# Side-chain replacements in a minibinder against a halobacterial cupin

The binder covers a surface of loops and strands on a cupin domain-containing protein from Halobacteria. This surface combines histidines, prolines and glycines with both basic and acidic side chains.

Target sequence: MSPSVVSLDDLDGDPHAAVFPGEEPKTVRLTLDAGESVPAHQHPGRTVVCHVLSGEVEMALGDDEVTVGAGEVARFDGGQDISPTAVEPSVALLVLAERPE

Starting 74-residue minibinder: MTFLELVKEFIEEYKDEFEMEIIGGNPSSDYFKKLSNEELKKVIENEARLLLRDFKKDGVYLIGDIFLEIRKRR

Predicted starting complex, target first:
Amino acid sequence: MSPSVVSLDDLDGDPHAAVFPGEEPKTVRLTLDAGESVPAHQHPGRTVVCHVLSGEVEMALGDDEVTVGAGEVARFDGGQDISPTAVEPSVALLVLAERPE
Amino acid sequence: MTFLELVKEFIEEYKDEFEMEIIGGNPSSDYFKKLSNEELKKVIENEARLLLRDFKKDGVYLIGDIFLEIRKRR
């Protein structure tokens, strides 16, 4: 695998933009306006690392909720209902790593 | 073949195990513009492998930029 460098600001796509399309680990830029949510969805077989670069995101994770602010990192199981909601305009980097069998 | 057509083939291939419906997404997004048909097939194959390995419950799943509602058949 050759090294790649991507500017997140140059990507097209909202709320999701693929950072390294088709490559593992799956890497996505998430952008949300204040009050915007992504509908609940799952990523089977993935561990999610979410780094909030700016703003503040409330992550609904199954029956739990965590709030992730700028500069903070959350890690959670992809095999549950996930629904992020932005408290204010937010940008996050998501790495969805394959969980070993 | 487009990514959407590949997702529809995936739905048909597994119709005996899962009832799947495309409920949203953007198959024309930049996510797919840089990928060949062969690369797109690999994306779908890997997502299918993870779904089949780790399916926990009916719900909405994201494959590329496409949202699928998936229900396991009995």
């Amino acid at each position: 695998m050759s090294p790649s460098v991507v500017s997140l600001d140059d990507l097209d796509g909202d709320p999701h933009a693929a950072v390294f399309p088709g490559e593992e680990p799956k890497t996505v830029r998430l952008t949300l306006d204040a009050g915007e949510s992504v509908p609940a969805h799952q990523h089977p077989g993935r561990t999610v690392v979410c780094h909030v670069l700016s703003g503040e995101v409330e992550m609904a994770l199954g029956d739990d909720e965590v709030t992730v602010g700028a500069g903070e990192v959350a890690r959670f199981d992809g095999g549950q209902d996930i629904s992020p909601t932005a408290v204010e305009p937010s940008v996050a980097l998501l790495v969805l790593a394959e969980r070993p069998e | 073949m487009t990514f959407l057509e590949l997702v529809k083939e995936f739905i048909e291939e597994y119709k005996d195990e899962f009832e799947m419906e495309i409920i949203g997404g953007n198959p024309s997004s930049d996510y797919f513009k840089k990928l060949s048909n062969e690369e797109l097939k690999k994306v779908i194959e890997n997502e299918a492998r993870l779904l089949l390995r780790d399916f926990k419950k009916d719900g909405v799943y994201l494959i590329g930029d496409i949202f699928l509602e998936i229900r396991k058949r009995r």

Initially, the binder's third helix meets target E24, K26, R46, E98 and R99, while its second strand runs along target H41 to P44. Each variant is compared with the baseline, the best design up to that point. All structures, and all gains, losses and unchanged outcomes, are estimated by computation rather than measured.

1. Y31H with L35K is predicted to destabilize the complex severely. In the baseline, binder Y31 rests on target A18, and binder L35 on target P21 and G22. The variant cannot be placed reliably. Lysine may suit that nonpolar patch poorly, but the two effects cannot be separated.

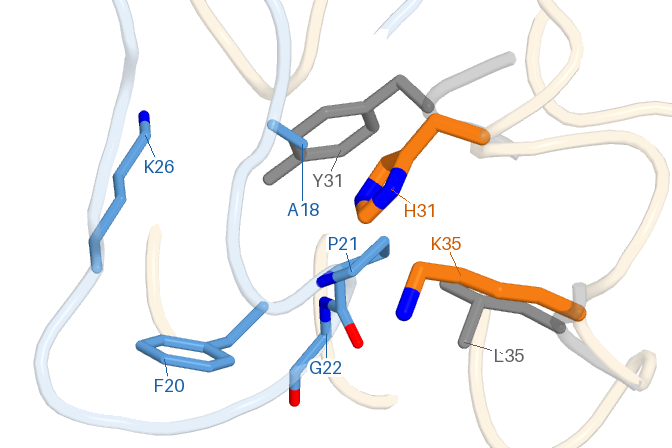
Y31H and L35K near target A18, P21 and G22, with old side chains gray, new ones orange and target residues blue. These views use one predicted model apiece and draw its polar contacts as dashes; the text goes by what most predictions agree on, which may be fewer bonds.

2. L35F with V43P is strongly disfavored by the calculation, and no dependable arrangement emerges. Binder V43 only grazes target G22, but it lies in the third helix, which proline could distort. Phenylalanine might also crowd target P21.

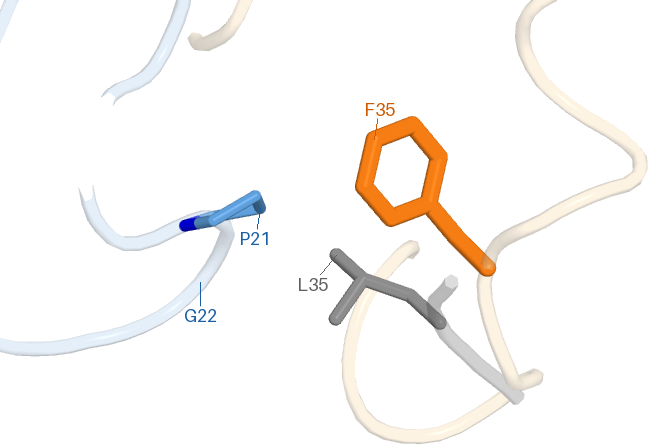
L35F beside target P21 and G22.

3. Y31N with L62E is predicted to improve binding, and both are carried forward. Binder N31 trades packing on target A18 for a hydrogen bond to the target D12 backbone. In the second strand, L62 simply lay against target H41 and H43, whereas E62 forms a salt bridge with target K26, hydrogen bonds with target H16 and H43, and a backbone pairing with target Q42. Glutamate appears to match this polar site, although its contribution is not isolated.

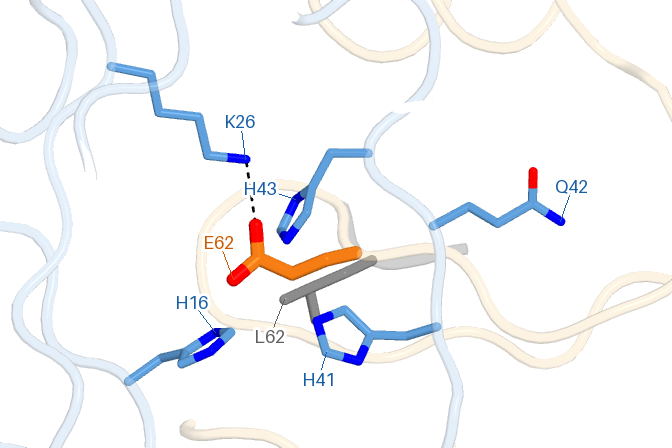
L62E among target H16, K26, Q42 and H43.

4. The calculation strongly disfavors E47D, R53D and V60L together, leaving the new contacts uncertain. A shorter acid at binder position 47 may struggle to reach target K26 and R46, and D53 could repel target E101, which R53 touched. Leucine adds bulk where V60 met target H41.

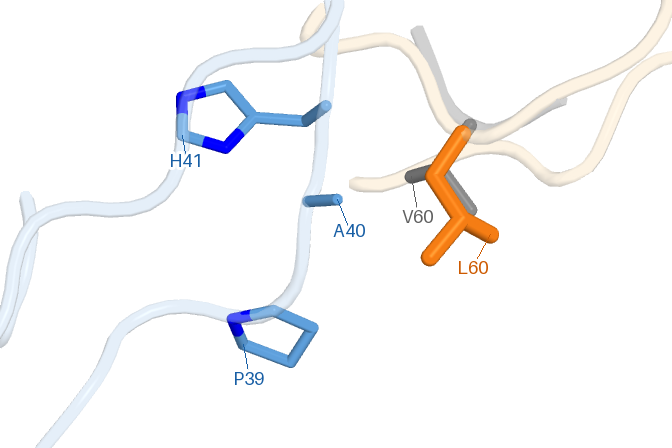
V60L near target P39, A40 and H41.

5. F18Y with V43I is predicted to impair binding markedly. Neither residue at binder position 18 engages the target steadily, and both residues at 43 touch target G22. Contacts disappear elsewhere, including the backbone pairing of binder E62 with target Q42, but the local contacts do not explain the loss.

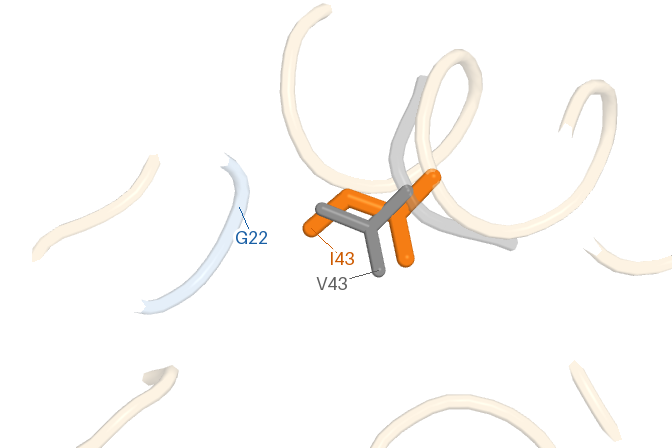
V43I beside target G22.

6. E45K with F67H is predicted to destabilize the complex. Binder position 45 has no lasting contact before or after. In the third strand, F67 covers target H16, V38 and H41, whereas the smaller, more polar histidine holds none of them here, which may contribute.

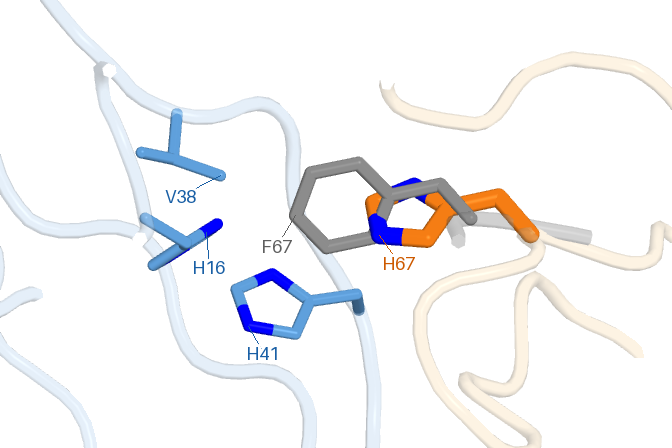
F67H near target H16, V38 and H41.

7. R53K with K56E leaves predicted binding essentially unchanged, and the baseline stays. Binder R53 and K56 donated hydrogen bonds to the backbones of target R99 and G79, respectively, and neither replacement keeps a stable contact. Those bonds therefore seem dispensable.

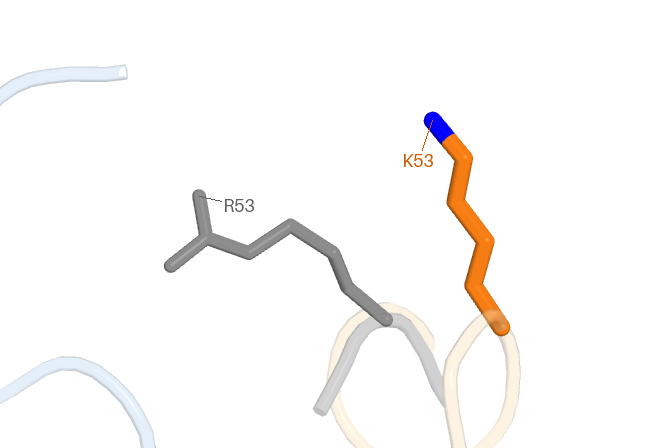
R53K, with no target residue near enough to be drawn.

8. V43I, I44L and F67H are together favored by the calculation and enter the baseline. Binder I43 still touches target G22, position 44 remains without a persistent contact, and H67 retains only target H41. The backbone of binder G64 gains a hydrogen bond to target K26. Since V43I and F67H each appeared in a disfavored variant, context seems to matter. I44L may adjust the helix, but the contacts do not establish this.

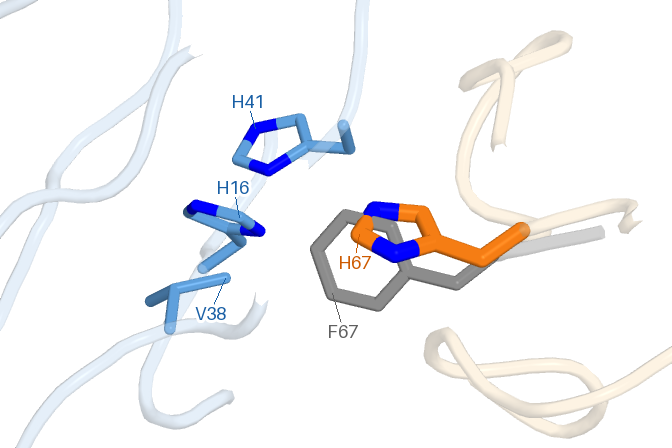
F67H with target H16, V38 and H41.

9. For N31H with E47R, the prediction is a sharply destabilized complex with no credible binding geometry. Arginine would put a positive charge where binder E47 pairs with target K26 and R46, making repulsion a plausible cause. Histidine may also disturb the contact of binder N31 with target A18.

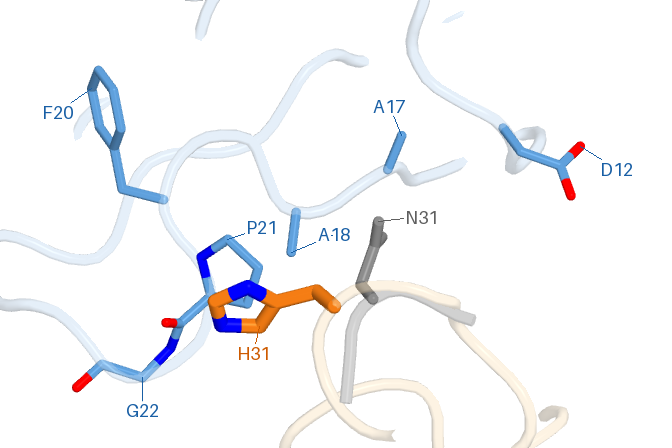
N31H near target D12, A18 and P21.

10. L51Y, R53F and E62P are predicted to impair binding greatly, and the binder's position becomes uncertain. Proline lacks both the charge that pairs with target K26 and the amide hydrogen used in strand pairing. Tyrosine adds bulk where binder L51 meets target P44, and phenylalanine cannot keep the salt bridge from binder R53 to target E101.

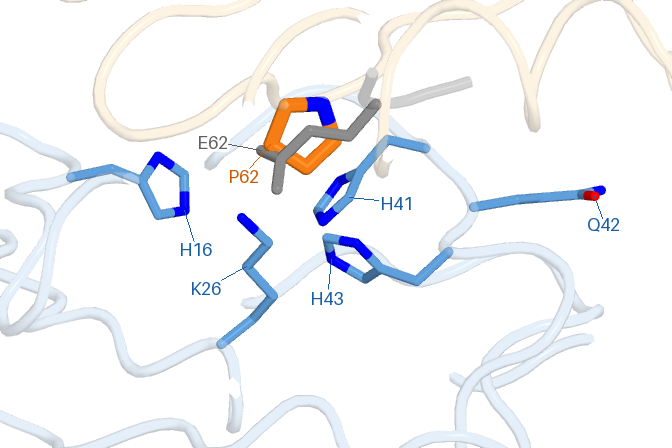
E62P among target K26, Q42 and H43.

11. K57L with E62A is heavily disfavored by the calculation. No trustworthy arrangement is found, perhaps because two salt bridges go at once: binder K57 to target D81, and binder E62 to target K26.

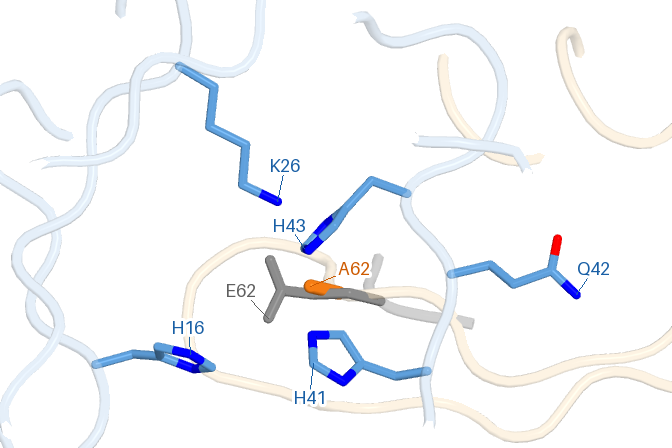
E62A near target H16, K26 and H43.

12. D30K with R49Y is predicted to destabilize the complex substantially. Binder D30 had no steady partner, and K30 only brushes target D12. Binder Y49 gives up the arginine's salt bridge to target E98 and gains nothing, which may be the greater cost.

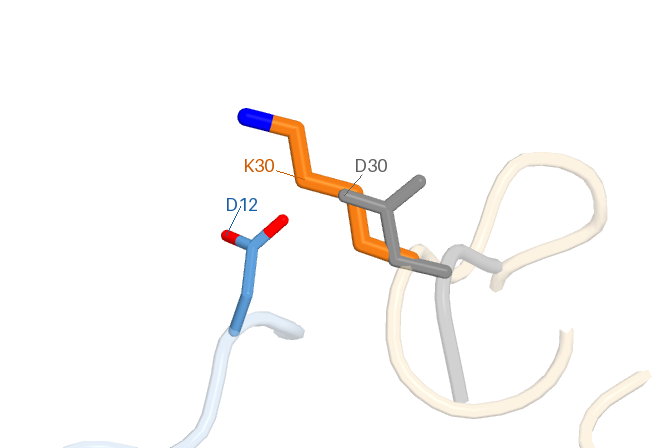
D30K beside target D12.

13. The calculation strongly disfavors R53N with E62N and cannot settle the binder's placement. Neutral asparagines cannot reproduce the salt bridges to target E101 and K26. Because variant 7 tolerated losing the contacts of binder R53, position 62 is the likelier cause.

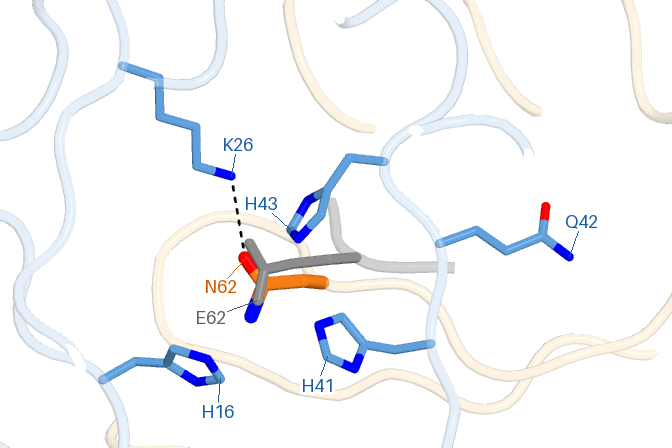
E62N among target K26, Q42 and H43.

14. N46D with E62Y is predicted to impair binding severely. Binder Y62 lies against target H16 and H43 and keeps the backbone pairing with target Q42, but loses the salt bridge to target K26. Binder D46 loses the hydrogen bond to target E24, plausibly because an acid replaces a donor.

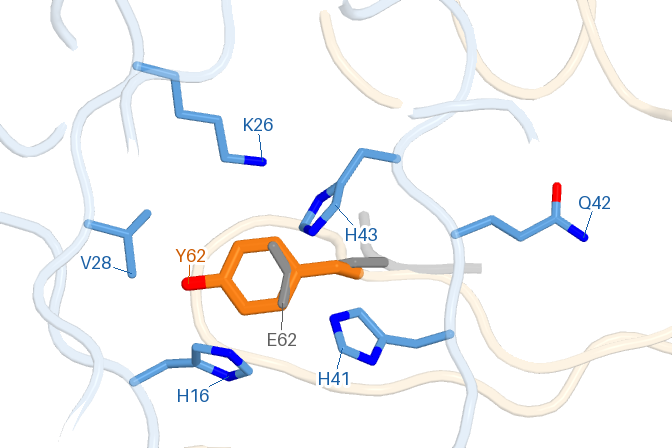
E62Y near target H16, K26, Q42 and H43.

15. E47R with K57R is predicted to destabilize the complex greatly. Binder R47 faces like charges at target K26 and R46, where glutamate made salt bridges, supporting the repulsion proposed for variant 9. Binder R57 exchanges the salt bridge with target D81 for hydrogen bonds to target Q42 and the target G79 backbone.

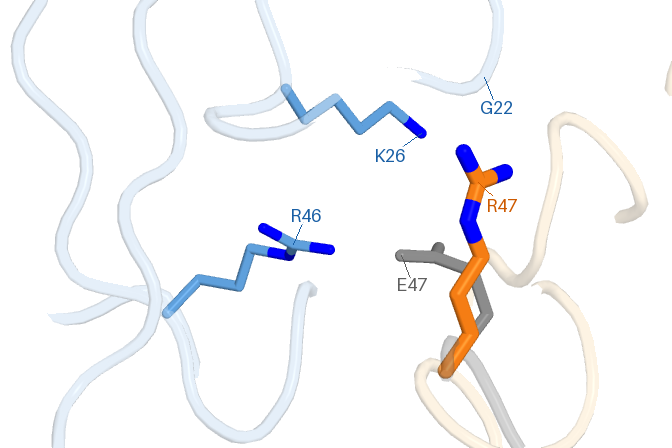
E47R near target G22, K26 and R46.

16. I23V with K57N is predicted to stabilize the complex, and both are retained. Binder position 23, in the first strand, has no steady target contact in either form. The loop residue N57 replaces the salt bridge to target D81 with a hydrogen bond to target Q42. A short amide may fit this loop better, though valine could act through the binder's fold.

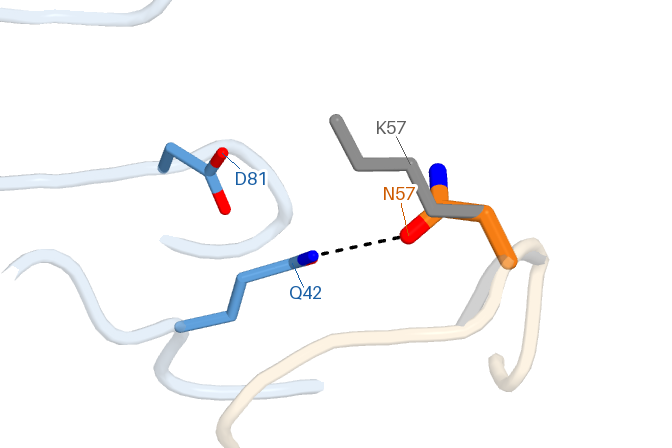
K57N with target Q42 and D81.

17. Y61S with E62D is strongly disfavored by the calculation. Serine loses the tyrosine's packing against target Q42 and P44. Binder D62 makes only a backbone hydrogen bond to target K26, without the former salt bridge or the bonds to target Q42 and H43. Charge alone may be insufficient without glutamate's reach, although the missing ring could also be responsible.

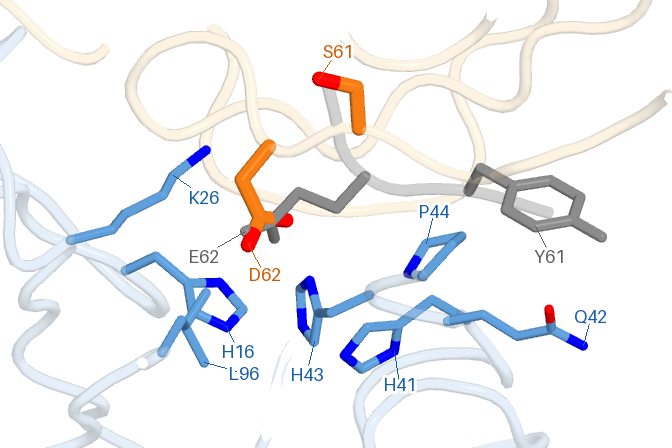
E62D and Y61S near target K26, Q42, H43 and P44.

The best design overall is variant 16, which carries I23V, Y31N, V43I, I44L, K57N, L62E and F67H. It is predicted to bind far better than the starting design, and its interface is modelled with confidence.

Final sequence: MTFLELVKEFIEEYKDEFEMEIVGGNPSSDNFKKLSNEELKKILENEARLLLRDFKNDGVYEIGDIHLEIRKRR

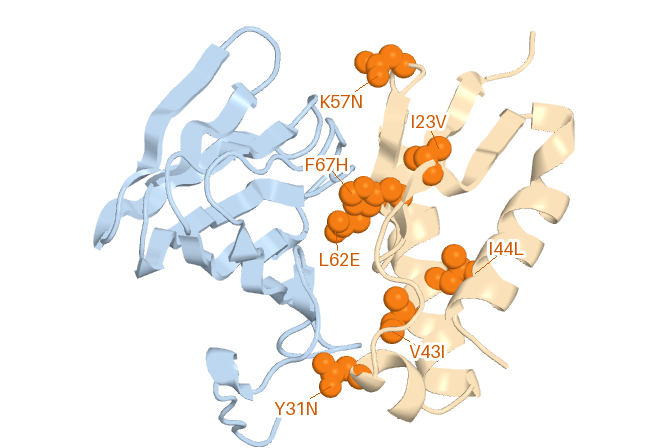
The final complex, with the target pale blue, the binder pale orange and side chains that differ from the start as orange spheres.

Against this target, the predictions favor glutamate at binder positions 47 and 62, the first facing target K26 and R46 and the second target K26 and H43. Along the third helix they favor a hydrogen-bond donor at 46 for target E24 and a positive residue at 49 for target E98. Around target H41 to P44, the preferred binder pairs backbones with Q42 and presents a short amide at 57, valine at 60 and an aromatic ring at 61. Nonpolar binder residues at 32, 35 and 43 cover target P21 and G22, while positions 53 and 56 tolerate some change.

The predictions argue against a positive charge at binder position 47, a neutral or shortened residue at 62, and proline in the contacting helix or strand. Because every variant combines replacements, these preferences for single positions remain inferences.